Scientist: What surface does this nanobody cover on its target, a Nudix hydrolase domain-containing protein from the Parcubacteria group? Both chains are numbered sequentially, without antibody numbering.

Target: MMKIQRRKANFVPFRRTRGGVEVYLSQRSKIAKQFPDMWSFWGGGIEEGESPEQAMRREVKEELVYEFPLCTFFGIYYDTAPNEKHIFYAEVGDDFENEIEIKEGQGGKFFSRREIAGLLNLVPGDELALNDLFALLEGR

Starting nanobody: QVQLVESGGGLVQAEGSLRLSCLVSGDILSSRAAGWYRQAPGKQREFVARIFSDGDAKYADSVRGRFTISKDNSKKTLYLQMGSLQPEDTAVYYCRLVSRDIYWGQGTQVTVSS

Predicted starting complex, target first:
Amino acid sequence: MMKIQRRKANFVPFRRTRGGVEVYLSQRSKIAKQFPDMWSFWGGGIEEGESPEQAMRREVKEELVYEFPLCTFFGIYYDTAPNEKHIFYAEVGDDFENEIEIKEGQGGKFFSRREIAGLLNLVPGDELALNDLFALLEGR
Amino acid sequence: QVQLVESGGGLVQAEGSLRLSCLVSGDILSSRAAGWYRQAPGKQREFVARIFSDGDAKYADSVRGRFTISKDNSKKTLYLQMGSLQPEDTAVYYCRLVSRDIYWGQGTQVTVSS
Repeated sequence: MMKIQRRKANFVPFRRTRGGVEVYLSQRSKIAKQFPDMWSFWGGGIEEGESPEQAMRREVKEELVYEFPLCTFFGIYYDTAPNEKHIFYAEVGDDFENEIEIKEGQGGKFFSRREIAGLLNLVPGDELALNDLFALLEGR
Repeated sequence: QVQLVESGGGLVQAEGSLRLSCLVSGDILSSRAAGWYRQAPGKQREFVARIFSDGDAKYADSVRGRFTISKDNSKKTLYLQMGSLQPEDTAVYYCRLVSRDIYWGQGTQVTVSS
């Protein structure tokens, strides 16, 4: 029987550019207990008594000092730890990087689908969620 | 279309206080996070404070304990109470609502003399 390490609420800011959809990922701390120095979704553990959405909103505030007016639940995915990831996405504008304050990890970057396909240090398992998310957003 | 109008800036001596106001056209202040930013001459615009839709607030380290962000939804006004002002707080101050399609206002100048 698979034993879930953590239940996480994760979020994916995205933008639409002339070159297509890009997603904003977080590079984990080099001293992180899980997946150090790797790229992954923003977010963290769901606390006792929180819904996934409540946890996601708390993590947006903590990690980016920000608040999405609209944020949409995407689904539940697993990495290789395994962690159970409740993933949300939110469309952001061109000023997003200038409006946030990154408080955790090594920083963030927008990635195209092609750039993610070439990314050697993506958290194992996250490619499944990212592939599905790009398919959804590119079809809209 | 939402418009943002900053006011309340001016010249003040070090250790002084000012209260900035941001009048928001339309009835969206209650449902959106809102914040203050500042830009000193020759520097990039930087975050100062944000108040969230639930009333929680967060501050840049450089102003924590000296500045207080607040809002009055009935007056459609965002506030920044600035205390213990220092010359390094001299900047044009801007308010902003969190939105996909947002406009920056013209800002209000704060000048702190030594």

Colleague: A mostly acidic patch of loops and helices, including target Lys61, the loop from Val65 to Pro69, and Asp95 and Glu99. All the structures and binding effects here are computed, not measured.

Scientist: Each trial is compared with the reference, the best design so far. How is binding affected by mutating binder Ser53 to His, in CDR2?

Colleague: Very negatively, the prediction says. Ser53 hydrogen-bonds to target Glu67 through both backbone and side chain, while the variant has no reliable pose. A bulky ring probably cannot reproduce that close fit.

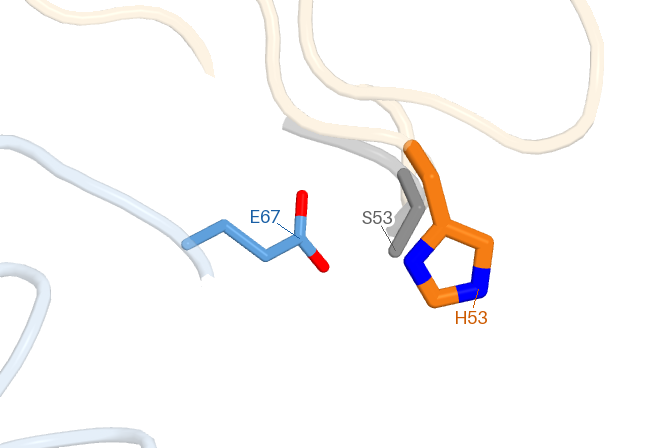
Ser53 to His beside target Glu67, with the old side chain gray, the new one orange and target residues blue. In every panel, a dashed line is a polar contact in that particular model; the discussion ignores those that don't recur across predictions.

Scientist: Describe how a variant with Arg32 to Lys and Ala33 to Gly, in CDR1, binds.

Colleague: Much more weakly than the reference, as modelled. Arg32 rests on target Pro69 and Ala33 on Glu67, but the variant finds no dependable placement. Glycine removes a contacting methyl and may loosen the loop, though either mutation could be responsible.

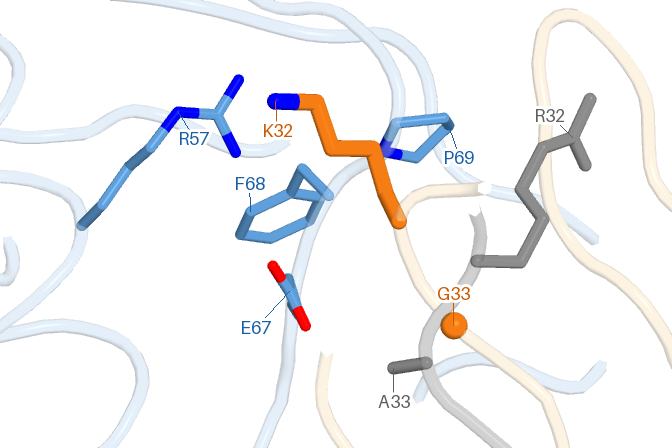
Arg32 to Lys and Ala33 to Gly near target Glu67 and Pro69.

Scientist: Assess whether Val98 to Tyr, in CDR3, damages binding.

Colleague: It does; predicted binding suffers badly. Val98 sits against target Tyr66 and Pro69, and with tyrosine the docking becomes uncertain. The space may be too small for an aromatic ring.

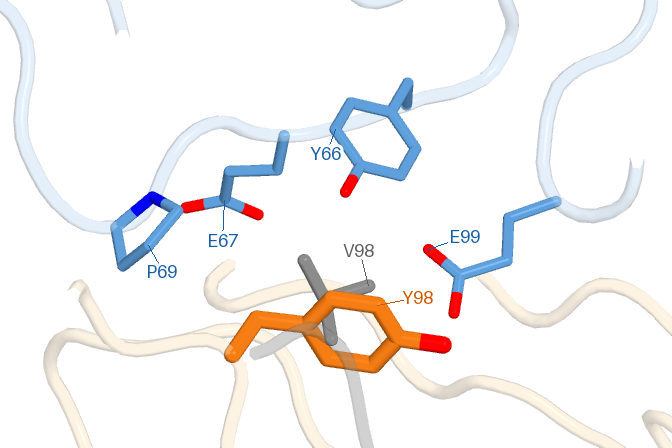
Val98 to Tyr near target Tyr66 and Pro69.

Scientist: Suppose Arg32 to Gly and Asp56 to Arg were present. Would this be a poorer binder?

Colleague: Yes, a far poorer one is expected, with no trustworthy pose. Glycine gives up the side chain touching target Pro69, and arginine puts a positive charge where CDR2's Asp56 pairs with target Lys61. Repulsion is plausible, but the trial doesn't isolate it.

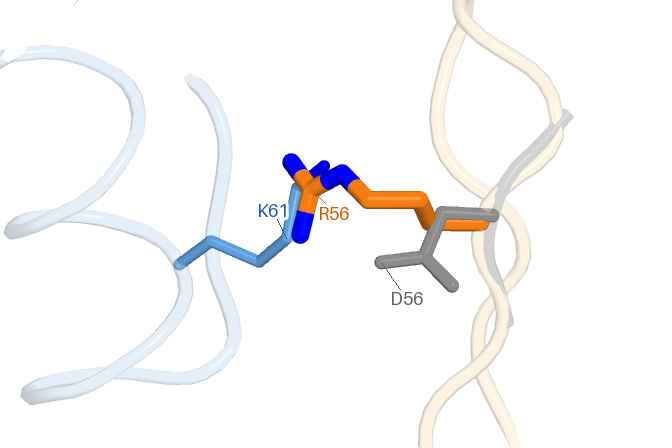
Asp56 to Arg beside target Lys61, with the variant laid onto the earlier design's pose.

Scientist: What do Arg32 to Ile and Arg96 to Tyr do to binding?

Colleague: They sharply weaken it in the model, and no clear pose emerges. Besides the change beside target Pro69, CDR3 loses the charge that bridges target Asp95 and Glu99. Neutral tyrosine cannot form those salt bridges, which may contribute.

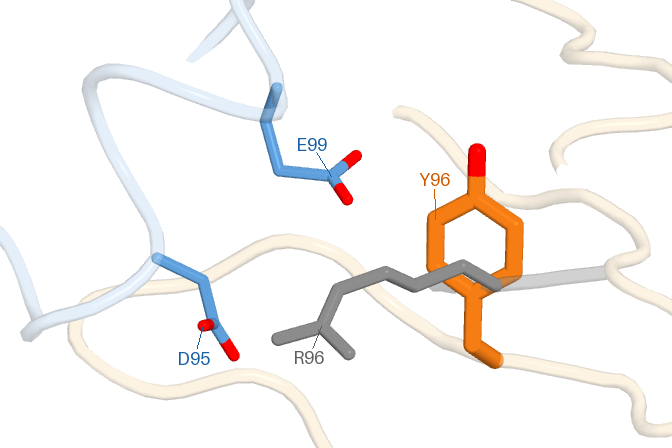
Arg96 to Tyr near target Asp95 and Glu99.

Scientist: How does Ser53 to Lys with Arg100 to Lys compare with the reference?

Colleague: Predicted binding is much weaker, and the placement is unresolved. Lysine keeps the charge that CDR3's Arg100 offers target Glu91. At 53 it might seem to suit target Glu67, but like histidine it may be too large.

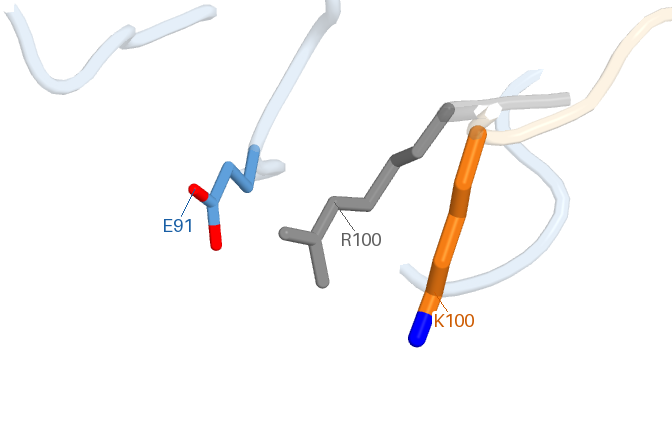
Arg100 to Lys beside target Glu91, with the variant laid onto the earlier design's pose.

Scientist: Do Arg32 to Met and Arg100 to His harm binding?

Colleague: They do, severely, by prediction. The arginines touch target Pro69 and Glu91 respectively, whereas the variant has no credible pose. Mostly neutral histidine is a poor partner for glutamate, but I can't separate the two effects.

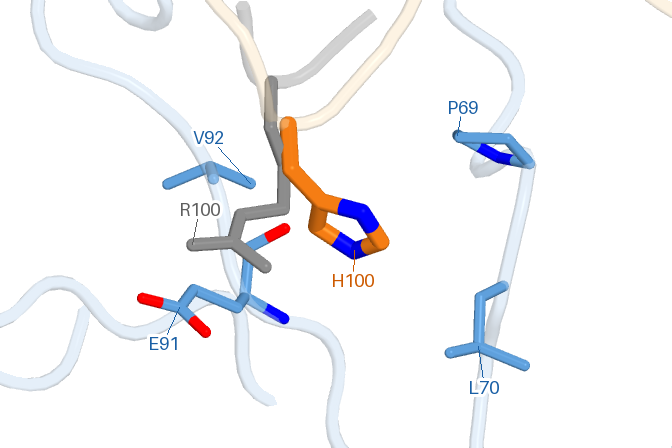
Arg100 to His near target Pro69, Leu70 and Glu91.

Scientist: With Val98 to Met and Ser99 to Met, would it bind less well?

Colleague: Yes, far less well, as computed, with uncertain docking. Binder Ser99 has no stable target contact to lose. Methionine at 98, like tyrosine, may crowd target Tyr66 and Pro69, though the neighboring mutation could matter too.

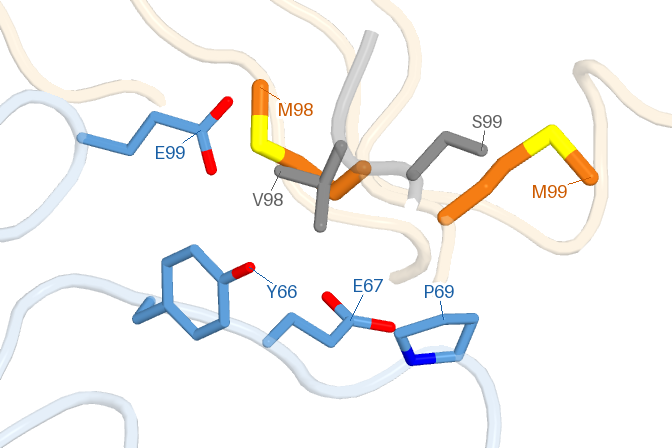
Val98 to Met and Ser99 to Met near target Tyr66 and Pro69.

Scientist: How does Asp54 to Tyr, in CDR2, affect binding?

Colleague: The predicted effect is strongly negative. Asp54 forms a salt bridge with target Lys61, and the variant has no convincing pose. Lost charge or added bulk could explain that.

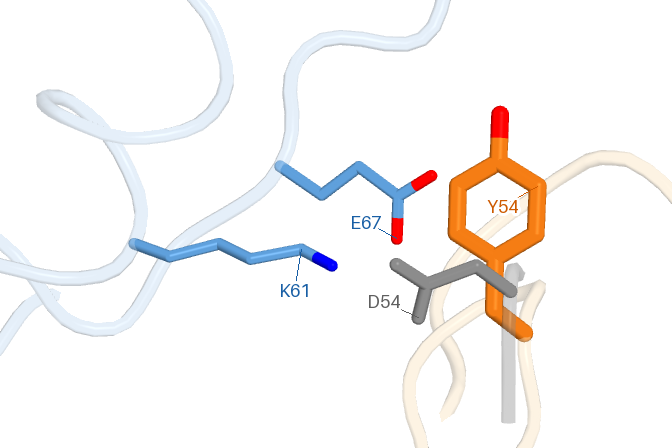
Asp54 to Tyr near target Lys61 and Glu67.

Scientist: Describe binding with Asp54 to Asn and Ser99 to Thr.

Colleague: It is modelled as far weaker, again without a reliable pose. Asparagine is about aspartate's size but neutral, suggesting that target Lys61 needs the charge, although Thr99 clouds the comparison.

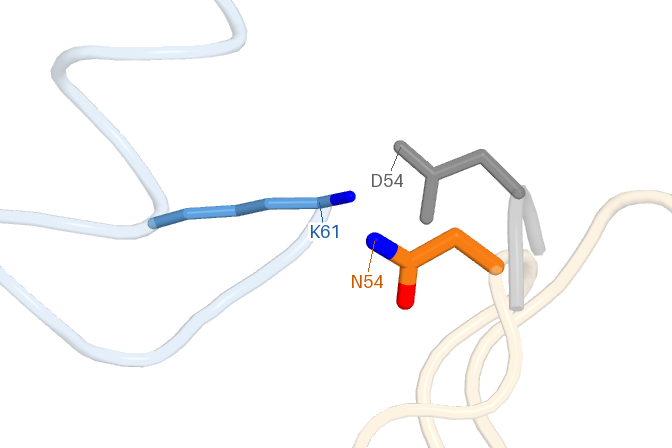
Asp54 to Asn beside target Lys61.

Scientist: Assess whether Ala33 to Pro with Phe52 to Leu damages binding.

Colleague: It doesn't; predicted binding improves, and this becomes the reference. Pro33 touches target Tyr66 and Pro69 as well as Glu67. In CDR2, Leu52 keeps Lys61, Tyr66 and Glu67 but lets go of Val65.

The pose shifts too. Framework Tyr37 now hydrogen-bonds to target Glu99's side chain instead of its backbone and meets Asp95, while framework Phe47 trades target Val65 for Asn98. The pair may seat the target loop better, but neither mutation earns credit alone.

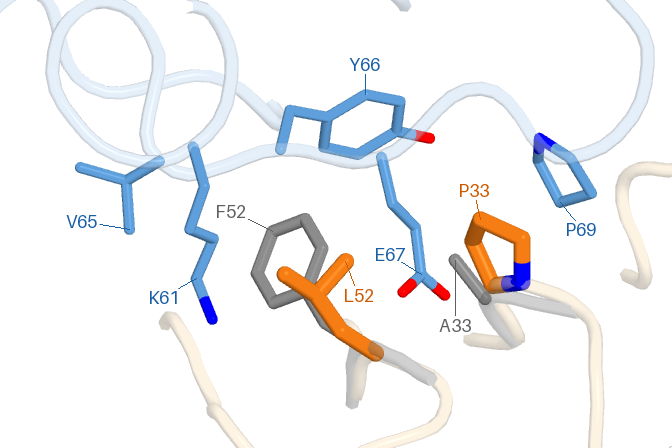
Phe52 to Leu and Ala33 to Pro near target Lys61, Tyr66, Glu67 and Pro69, with the old binder laid onto the new pose.

Scientist: If Arg32 to Tyr and Pro33 to Ser were present, would it be a poorer binder?

Colleague: Yes, the model makes it poorer. Tyr32 still meets target Pro69, but Ser33 only grazes Tyr66 and Glu67, and binder Arg50 loses Tyr66. A small polar side chain probably leaves this spot underfilled.

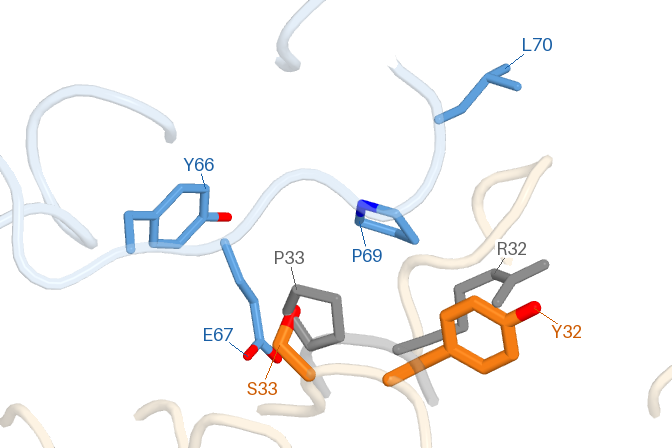
Pro33 to Ser and Arg32 to Tyr near target Tyr66, Glu67 and Pro69.

Scientist: How is binding affected by Arg96 to Lys?

Colleague: Positively, in the prediction, so Lys96 is carried forward. Arginine bridges target Asp95 and Glu99, while lysine here bridges only Glu99. The charge is preserved, but the contacts don't explain the gain.

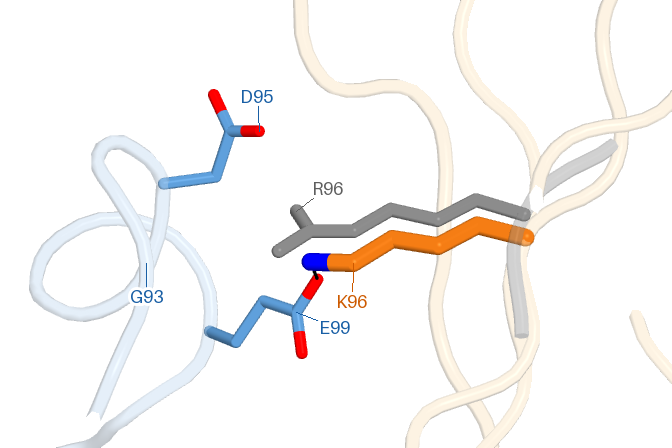
Arg96 to Lys near target Asp95 and Glu99.

Scientist: How does the variant with Arg32 to Phe and Pro33 to Ile bind?

Colleague: More tightly than the reference, by prediction, and it takes over that role. Ile33 keeps target Tyr66, Glu67 and Pro69, while Phe32 only brushes the latter two. Binder Leu29 gains Pro69, and binder Arg100 loses a contact with target Leu70. Better nonpolar cover of the loop may be the pair's advantage.

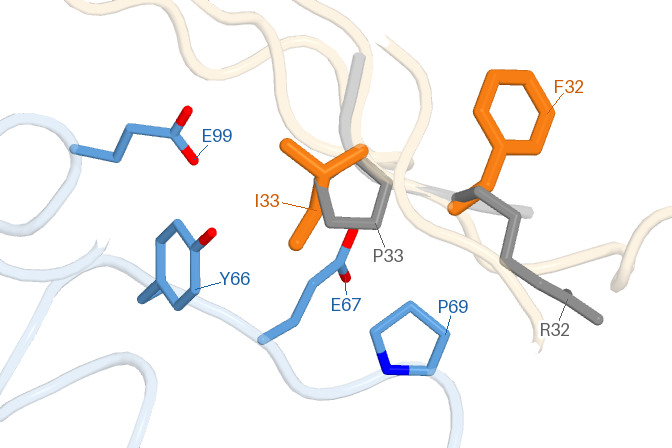
Pro33 to Ile and Arg32 to Phe near target Tyr66, Glu67 and Pro69.

Scientist: Do Leu52 to Ile and Lys58 to Gly, both in CDR2, damage binding?

Colleague: They do; computed binding suffers greatly. Ile52 retains only target Glu67, losing Lys61 and Tyr66. Lys58 hydrogen-bonds to the backbone of target Asn98 and Ile100 and lies against Glu99 and Glu101, all of which glycine forfeits. Binder Asp56 also exchanges its Lys61 salt bridge for contact with Val65. Any of these losses could contribute.

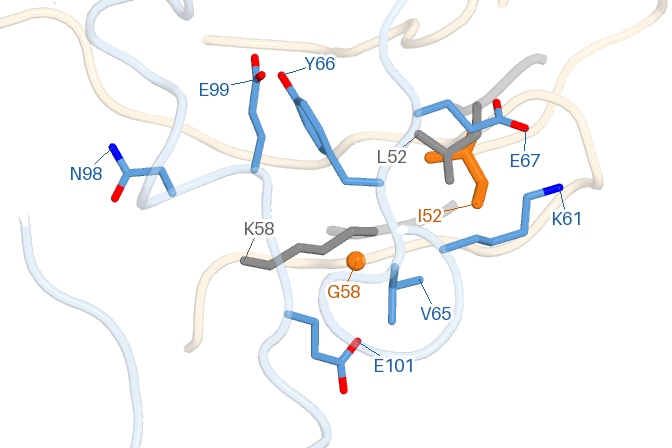
Leu52 to Ile and Lys58 to Gly near target Lys61, Tyr66, Asn98 and Glu101.

Scientist: Suppose Phe32 to Tyr were present. Would binding be poorer?

Colleague: Yes, that is the prediction. Phenylalanine's light touch on target Glu67 and Pro69 disappears, and binder Leu29 loses Pro69 too. The added hydroxyl may disturb how CDR1 sits.

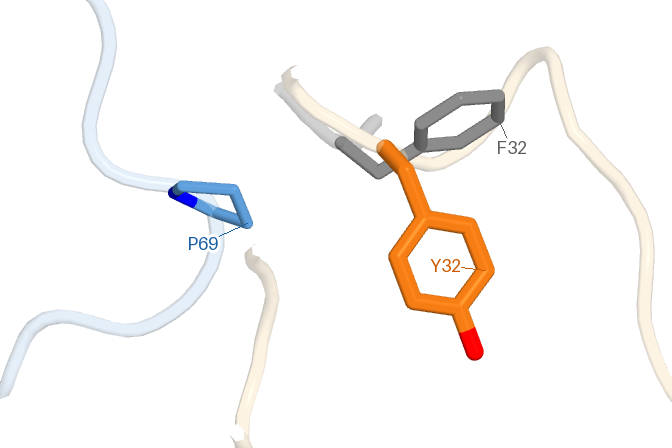
Phe32 to Tyr near target Pro69.

Scientist: How is binding affected by returning Lys96 to Arg?

Colleague: Negatively, as modelled. In this reference lysine bridges both target Asp95 and Glu99, while arginine reaches only Glu99. Lysine is favored in both comparisons, whichever residue reaches Asp95, so that bridge alone can't explain the preference.

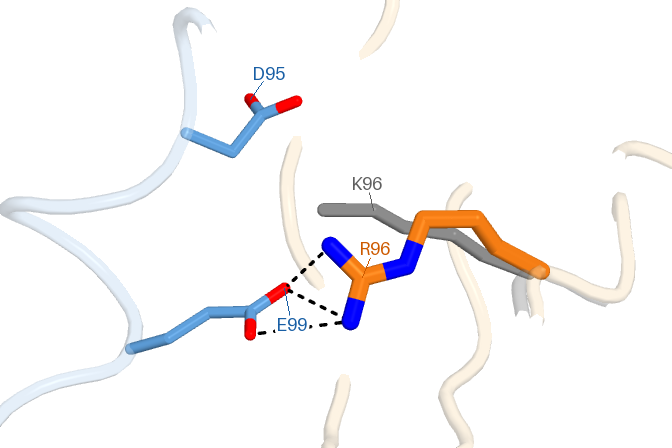
Lys96 to Arg near target Asp95 and Glu99.

Scientist: Describe how the Asp56 to Thr variant binds.

Colleague: Much more weakly than the reference, the model says. The salt bridge to target Lys61 gives way to a faint touch on Val65. Binder Leu29 loses Pro69, Ile33 loses Tyr66, and Arg50 loses its bond to Val65's backbone. New contacts, including a salt bridge from Arg50 to target Glu99, apparently don't compensate. As with arginine here, losing the negative charge looks costly.

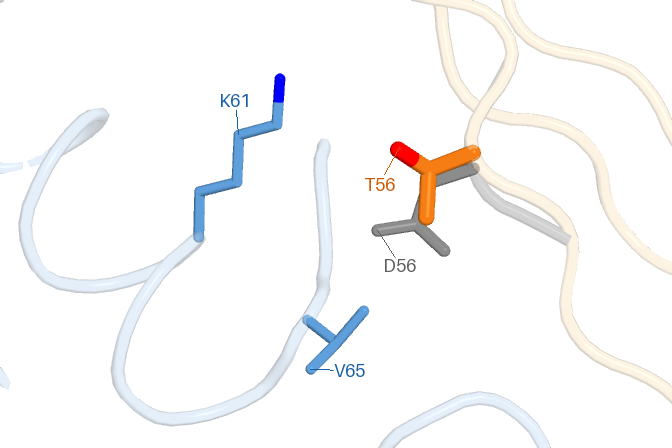
Asp56 to Thr near target Lys61 and Val65.

Scientist: Which design is best overall?

Colleague: The one carrying Arg32 to Phe, Ala33 to Ile, Phe52 to Leu and Arg96 to Lys. It is predicted to bind far better than the start, with a confidently modelled interface.

Final nanobody: QVQLVESGGGLVQAEGSLRLSCLVSGDILSSFIAGWYRQAPGKQREFVARILSDGDAKYADSVRGRFTISKDNSKKTLYLQMGSLQPEDTAVYYCKLVSRDIYWGQGTQVTVSS

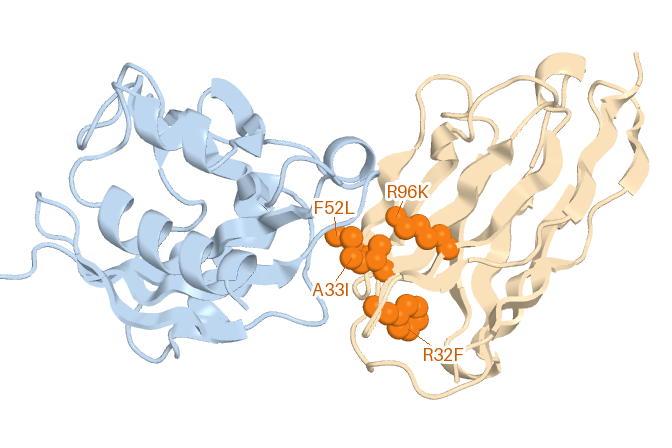
The final complex, with the target pale blue, the binder pale orange and side chains that differ from the start as orange spheres.

Scientist: So what does this target want from a binder?

Colleague: The predictions favor negative charges at binder 54 and 56 for target Lys61, and lysine at 96 for target Asp95 and Glu99. Binder Tyr37, Phe47, Arg50 and Lys58 also hold the region around Glu99. Along the target loop from Tyr66 to Pro69, they favor nonpolar Leu29, Ile33 and Leu52, phenylalanine over tyrosine at 32, and a small hydrogen-bonding serine at 53.

They argue against bulk at 53 or 98 and against removing either aspartate's charge. Less certainly, since these mutations come in pairs, they disfavor glycine or serine at 33, isoleucine at 52 and glycine at 58.